# Sequence edits in a minibinder against TolC

The target was the outer membrane protein TolC from Gammaproteobacteria: MVNSQVKQAQYNFVGASEQLESAHRSVVQTVRSSFNNINASISSINAYKQAVVSAQSSLDAMEAGYSVGTRTIVDVLDATTTLYEAKQQLANARYTYLINQFKYQIRAGYAERAGSARA

The starting design was a 71-residue helical minibinder: MSKKEKIALILRAIIRIVAEPEEAAAPGQEVADALSPEDTEDVRAALADPNATPMDFLNAMKRSVLKILSQ

Predicted starting complex, target first:
């Protein structure tokens, strides 16, 4: 009788301890995910900046080739489209960065309110 | 105005739009003012559309260039 009650209390304590550890790992994973999302968006911005530079250089080369007769107008038009699309990708990457920063601030604000409510 | 001169004018406008897309209507208007209505039909349609995007202007000018080339 007494040994069964002690074993039940031990099982309940282990279960509660494992739930607490799981909650702590979930919080840590959420913070790491938010940080990783910000870093990924910075990497995307830098990649698209380089894509814009490359597309601009290609357009400049196509324009020069067209003016001297070694490139067609289609080559120039295609290069202008590529440059415009690269600029759009950069704008989207900058927007994504702002969204990820905003999500982080919301998560930090909820953590502060939850801490205050318990105090 | 020769075919070559028309294409050069439109190409300069395209490059200005890519450099400053938010002001695409200004080079669009310059093209419409300098060239015939037959050559600028799509550009004029984009100028009349308050929802026209910079890509709409680029596509309109591309079509004008290809039309002039095909004459």
């Amino acid at each position: 009788m007494v040994n069964s009650q002690v074993k039940q209390a031990q099982y309940n304590f282990v279960g509660a301890s494992e739930q607490l550890e799981s909650a702590h790992r979930s919080v840590v994973q959420t913070v790491r995910s938010s940080f990783n999302n910000i870093n990924a968006s910075i990497s995307s911005i830098n990649a698209y900046k380089q894509a814009v530079v490359s597309a601009q250089s290609s357009l400049d080369a196509m324009e020069a080739g067209y003016s001297v007769g070694t490139r067609t107008i289609v080559d120039v038009l295609d290069a202008t489209t590529t440059l415009y699309e690269a600029k759009q990708q950069l704008a989207n990457a900058r927007y994504t960065y702002l969204i990820n920063q905003f999500k982080y601030q919301i998560r930090a604000g909820y953590a502060e309110r939850a801490g205050s409510a318990r105090a | 105005m020769s075919k070559k001169e028309k294409i050069a004018l439109i190409l300069r406008a395209i490059i200005r739009i890519v450099a400053e897309p938010e002001e695409a209507a200004a080079p669009g208007q310059e093209v419409a003012d300098a060239l015939s209505p037959e050559d600028t039909e799509d550009v004029r349609a984009a100028l009349a559309d308050p929802n026209a995007t910079p890509m709409d202007f680029l596509n309109a000018m591309k079509r004008s260039v290809l039309k002039i080339l095909s004459q």

The site lay on a helical surface of TolC. From binder helix 1, Ile7 and Leu11 met target Ile73, with Leu11 also reaching target Val76. Further along, binder Ile14 rested on target Thr80, and binder Val18 lay against target Leu83 and made a backbone hydrogen bond to target Lys87. Binder Pro21, in a loop, joined Pro54, Met55 and Leu58 of helix 4 around target Tyr84, while Lys62, Val65 and Leu69 of that helix covered target Leu77 and Ile73.

All structures and outcomes described here were computed, and none was tested by experiment. Each mutant was built on and compared with the reference, the best design up to that point.

## I14M and S36T

The first mutant combined I14M with S36T and ranked lower than the starting design. Binder Ile14 had contacted target Thr80, whereas binder Ser36 lay in a loop with no stable contact. The mutant could not be placed reliably on TolC. Position 14 seemed the likelier cause, but the edits were not separated.

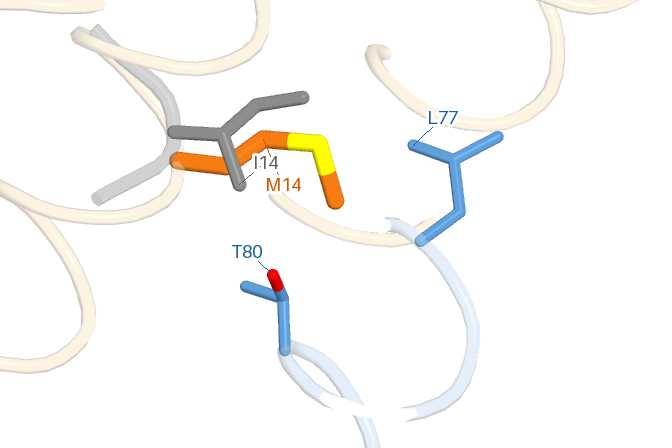
The I14M edit beside target Leu77 and Thr80, with the old side chain in gray, the new one in orange and target residues in blue. Here and below, any dashes link polar atoms that lie close in one sampled model; the description keeps to bonds found in a majority of the models.

## I7M

Computed binding went down with I7M. Binder Ile7 had rested against target Ile73, and with methionine the binding geometry became uncertain. Both side chains are hydrophobic, so the compact, branched shape of isoleucine may have mattered.

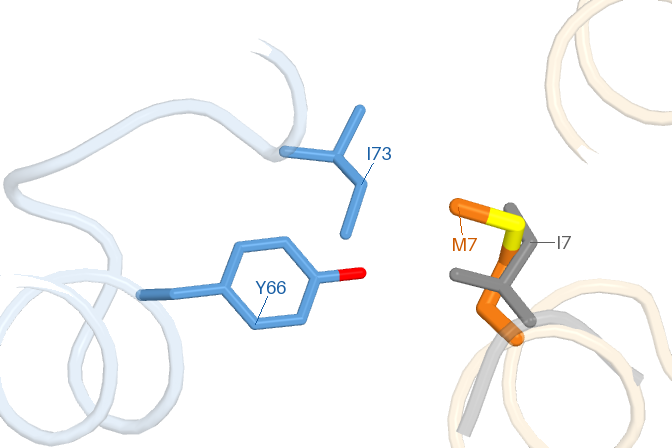
The I7M edit, laid onto the earlier design's pose, with target Tyr66 and Ile73.

## L11M

The L11M mutant ranked below the reference. Binder Leu11 had sat against target Ile73 and Val76, but methionine gave no dependable pose. A flexible, unbranched chain plausibly fitted this aliphatic patch less well.

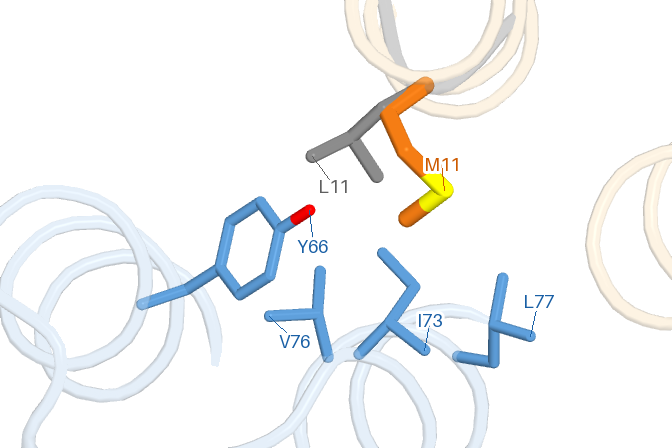
The L11M edit, laid onto the earlier design's pose, with target Tyr66, Ile73, Val76 and Leu77.

## A19F

A19F lowered computed binding. Ala19, in binder helix 1, had only grazed target Lys87, and the mutant had no well-defined position on the target. An aromatic ring may have been hard to accommodate at this margin. The starting design remained the reference.

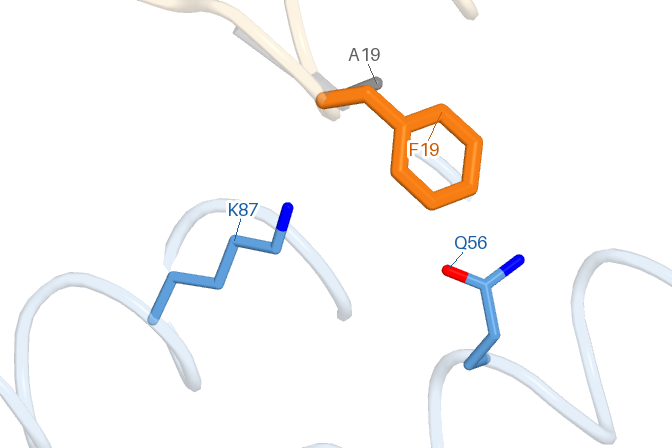
The A19F edit, laid onto the earlier design's pose, with target Gln56 and Lys87.

## I15K

With I15K, computed binding went up. Ile15, in binder helix 1, had made only marginal contact with target Glu63, whereas lysine formed a salt bridge with it. The gain probably came from offering the carboxylate a complementary charge in place of a hydrocarbon. The edit was carried forward in the new reference.

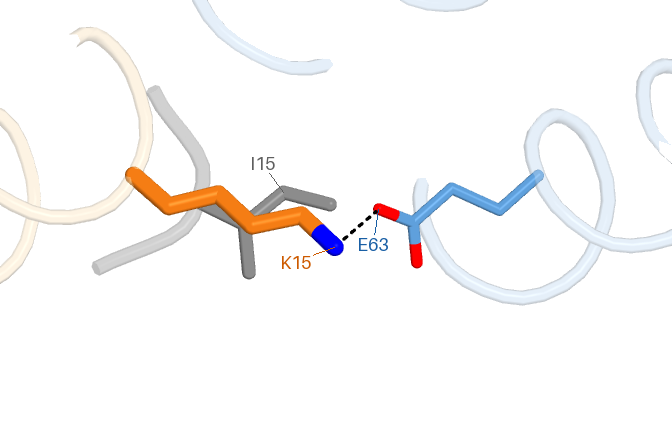
The I15K edit with target Glu63.

## K62N

The K62N mutant ranked far lower. In the reference, Lys62 of binder helix 4 lay against target Leu77 and formed a salt bridge with target Asp78; with asparagine, no reliable complex emerged. Lysine offers both a long aliphatic stem and a charged tip, and the short, neutral amide probably replaced neither.

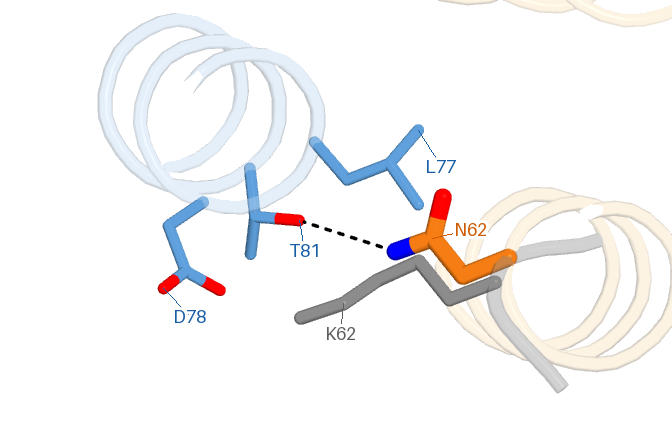
The K62N edit with target Leu77, Asp78 and Thr81.

## P21F

P21F brought computed binding down. Pro21, in the loop after binder helix 1, had contacted target Tyr84. Phenylalanine kept that contact and extended to target Lys87, Gln88 and Ala91, so the contacts did not explain the decline. One possibility is that proline's restraint on the loop was worth more than the added surface.

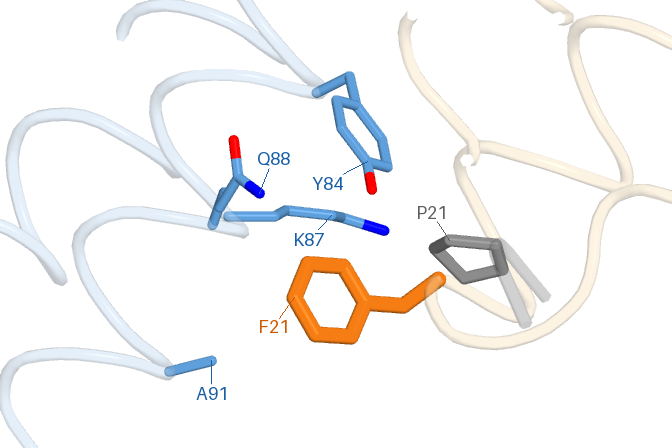
The P21F edit with target Tyr84, Lys87, Gln88 and Ala91.

## L11F

Computed binding fell sharply with L11F. Where binder Leu11 had fitted against target Ile73 and Val76, phenylalanine left the whole pose in doubt. Together with the methionine result, this suggested that hydrophobicity alone was insufficient and that the patch favored leucine's size and shape.

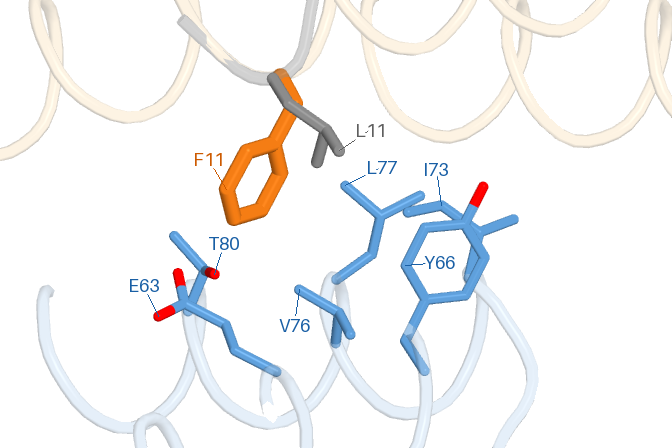
The L11F edit with target Glu63, Tyr66, Ile73, Val76, Leu77 and Thr80.

## V18W and L69F

The mutant carrying V18W and L69F ranked far below the reference. Binder Val18 had contacted target Leu83 and Lys87, and binder Leu69, in helix 4, had contacted target Ile73. With both enlarged to aromatic residues, the binder could not be positioned with confidence. Crowding was a plausible cause, though it could not be assigned to either edit.

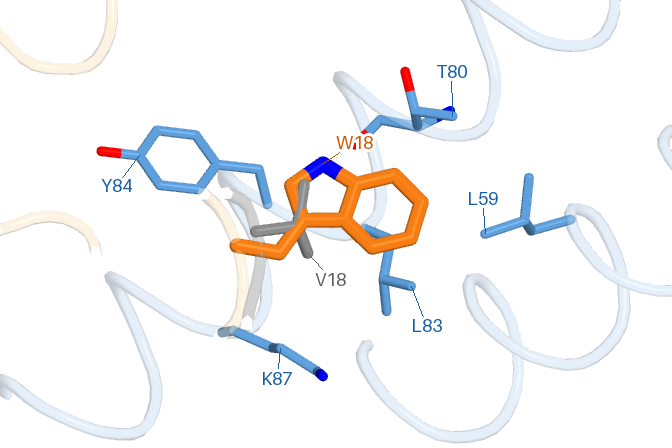
The V18W edit with target Leu59, Thr80, Leu83, Tyr84 and Lys87.

## I14R

I14R raised computed binding by a large margin. Binder Ile14 had simply rested on target Thr80. Arginine instead lay along target Leu77 and formed hydrogen bonds to that residue's backbone and to target Thr81. Its long stem and guanidinium group appeared to suit a place where hydrophobic surface adjoined hydrogen-bond acceptors. The reference now carried I14R and I15K.

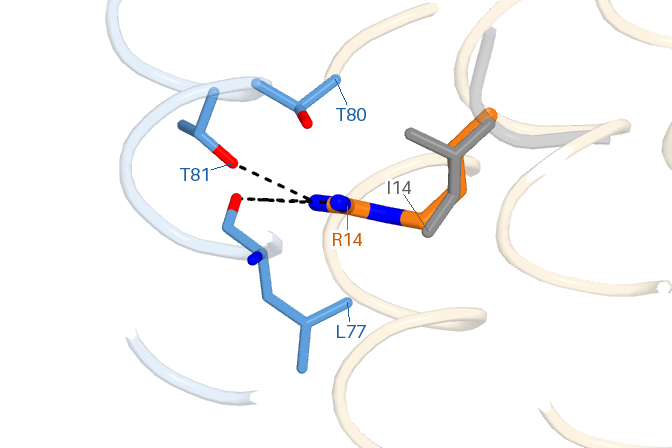
The I14R edit with target Leu77, Thr80 and Thr81.

## R14D and P21E

Together, R14D and P21E sent computed binding steeply down. Binder Arg14 had engaged target Leu77 and Thr81, and binder Pro21 had met target Tyr84; the mutant yielded no trustworthy pose. Aspartate lacks arginine's reach and hydrogen-bond donors and might have been repelled by target Asp78, but the loop edit could also have contributed.

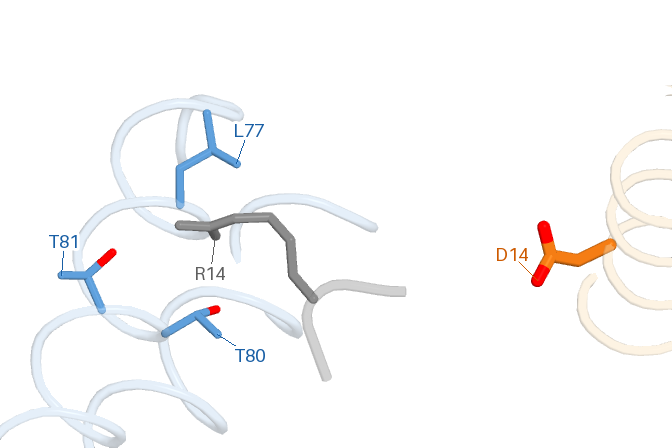
The R14D edit, laid onto the earlier design's pose, with target Leu77, Thr80 and Thr81.

## E38D

The E38D mutant ranked much lower. Neither glutamate nor aspartate at this position in binder helix 3 made a persistent contact with TolC, so the contacts offered no explanation. Aspartate's weaker helix propensity might have affected the binder's fold.

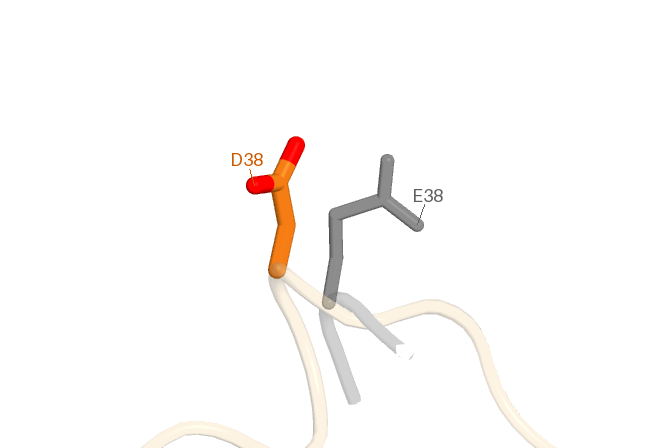
The E38D edit, with no target residue close enough to be drawn.

## V18L

V18L produced a large drop in computed binding. In the reference, binder Val18 contacted target Leu83, Tyr84 and Lys87. Leucine retained target Leu83 and Tyr84 but exchanged Lys87 for Thr80, and the hydrogen bond from binder Arg14 to target Thr81 disappeared. The longer side chain may therefore have disturbed the arginine one helical turn away.

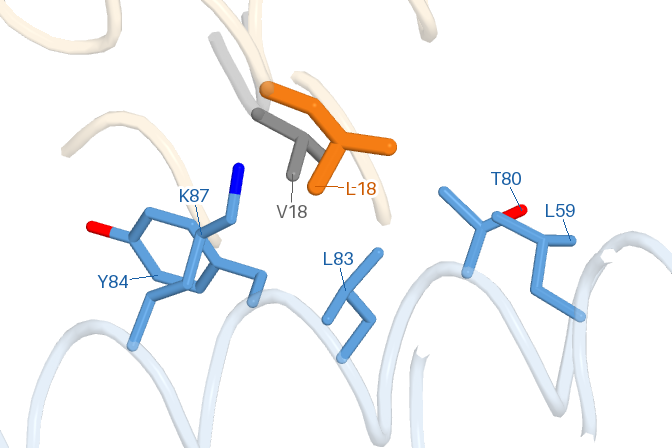
The V18L edit with target Leu59, Thr80, Leu83, Tyr84 and Lys87.

## L11M in the I14R and I15K background

Made on the current reference, L11M ranked lower. Here binder Leu11 contacted target Ile73, and methionine reached both Ile73 and Val76 of the target. The wider contact did not account for the result, but the preference for leucine held in both backgrounds, perhaps because a flexible methionine costs more to hold in place.

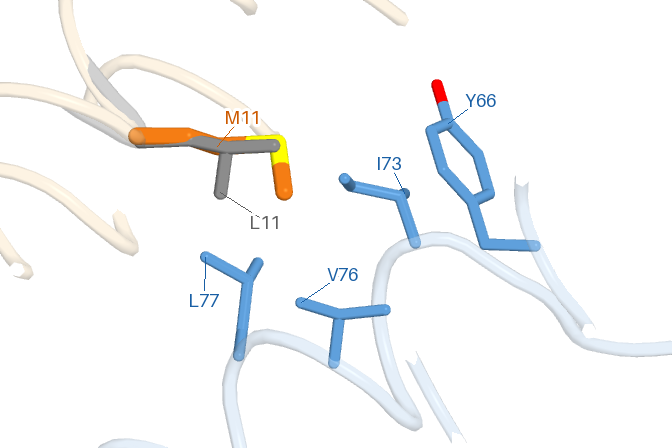
The L11M edit with target Tyr66, Ile73, Val76 and Leu77.

## L69E

L69E left computed binding essentially unchanged. Leu69, near the end of binder helix 4, only brushed target Ile73 in this reference. Glutamate settled against that residue, and binder Leu66 gained a contact with target Leu77. The position seemed tolerant of charge, but the edit was not carried forward.

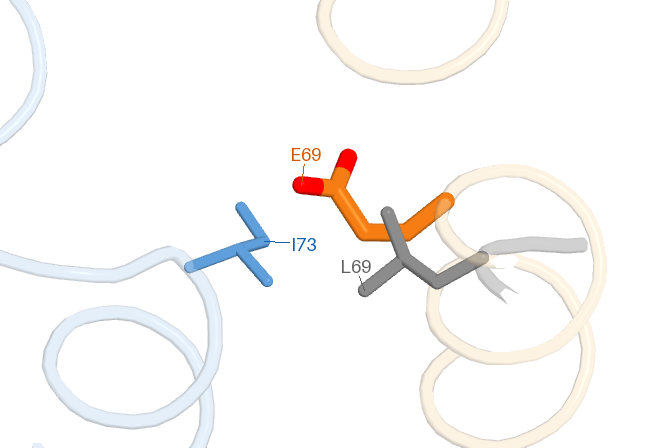
The L69E edit with target Ile73.

## R14Y

Computed binding declined with R14Y. Like binder Arg14, tyrosine contacted target Leu77 and hydrogen-bonded to target Thr81. It also reached target Thr80, but lacked the bond to the Leu77 backbone. Binder Val18 meanwhile traded target Lys87 for Thr80. The missing backbone bond, this neighboring rearrangement or both may have made tyrosine an incomplete substitute.

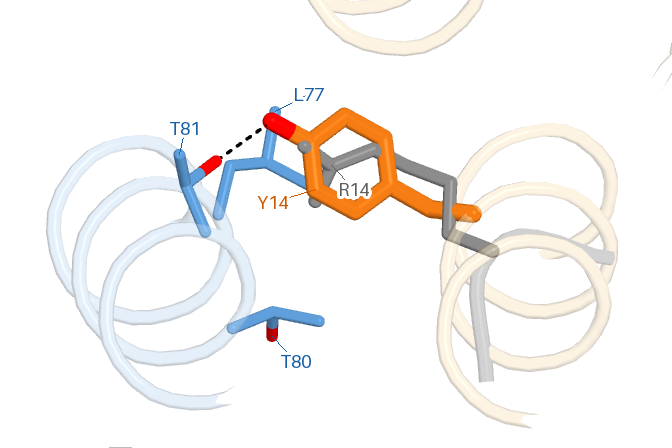
The R14Y edit with target Leu77, Thr80 and Thr81.

## R14K

The R14K mutant fell far down the ranking. Binder Arg14 had bonded to target Thr81 and the backbone of target Leu77, whereas lysine gave no secure placement. Positive charge was thus apparently insufficient, and the broad hydrogen-bonding edge of the guanidinium group was probably important. Arginine stayed in the reference.

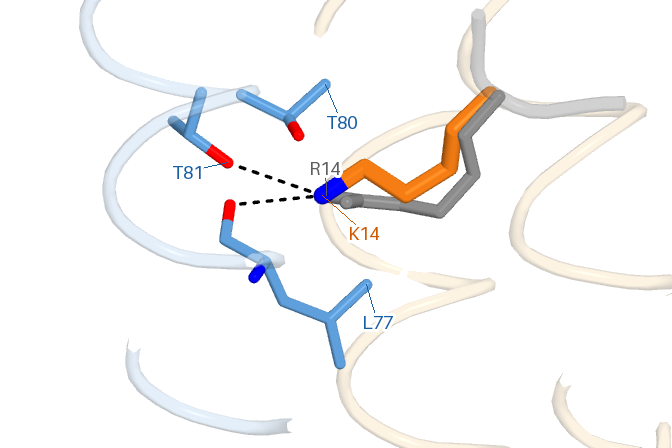
The R14K edit with target Leu77, Thr80 and Thr81.

## P27I and S70K

The combination of P27I and S70K ranked higher and became the reference. Neither position 27, in binder helix 2, nor position 70, in binder helix 4, held a stable contact with TolC before or after. Binder Leu66 gained a contact with target Leu77, but that had also appeared with L69E without benefit. An indirect effect, such as a more regular helix after removal of proline, was possible, although neither edit was tested alone.

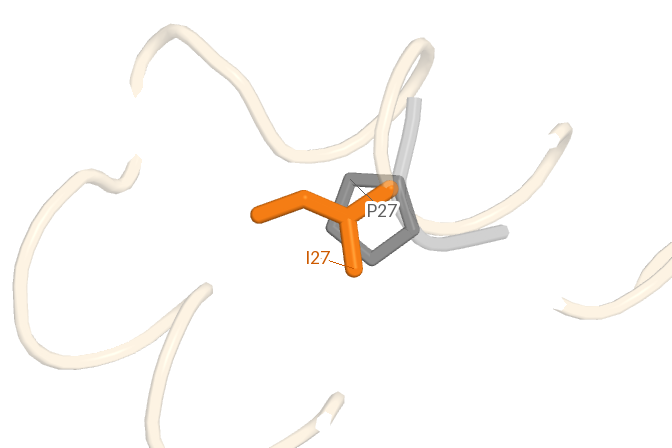
The P27I edit, with no target residue near enough to be drawn.

## The final design

The best design carried I14R, I15K, P27I and S70K. It ranked far higher than the starting design, and its interface was predicted with confidence.

Its sequence was: MSKKEKIALILRARKRIVAEPEEAAAIGQEVADALSPEDTEDVRAALADPNATPMDFLNAMKRSVLKILKQ

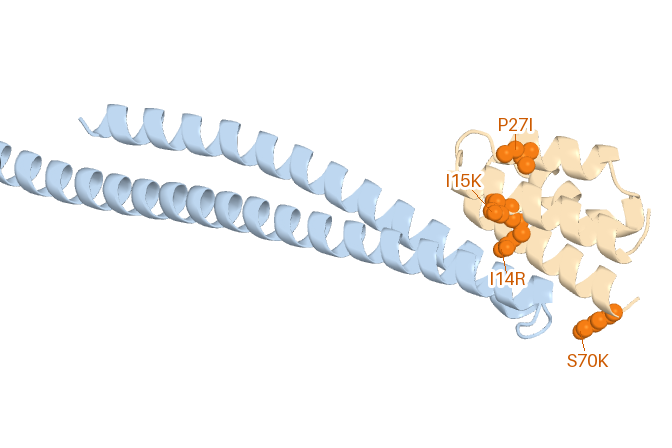
The whole final complex, with the target in pale blue, the binder in pale orange and side chains that differ from the start as orange spheres.

## What the predictions favored at this site

The predictions favored close aliphatic packing supported by well-placed polar groups. On binder helix 1, arginine was preferred at position 14, where it bonded to target Thr81 and the backbone of target Leu77, and lysine at position 15, opposite target Glu63. On helix 4, binder Lys62 combined contact with target Leu77 and a salt bridge to target Asp78.

Around these, the favored side chains were branched and moderate in size: binder Ile7 and Leu11 at the patch around target Ile73, and binder Val18 against target Leu83, Tyr84 and Lys87. Binder Pro21 was preferred beside target Tyr84. Binder Pro54, Met55 and Leu58 also met that ring, and binder Val65 and Leu66 met target Leu77, although these positions were never varied.

The rankings argued against methionine at binder positions 7 and 11, phenylalanine at 11, 19 and 21, a larger residue at 18, and replacement of Arg14 or Lys62. Binder position 69 tolerated glutamate. Broader contact did not by itself improve computed binding, and even a conservative edit away from the interface, such as E38D, could lower it greatly.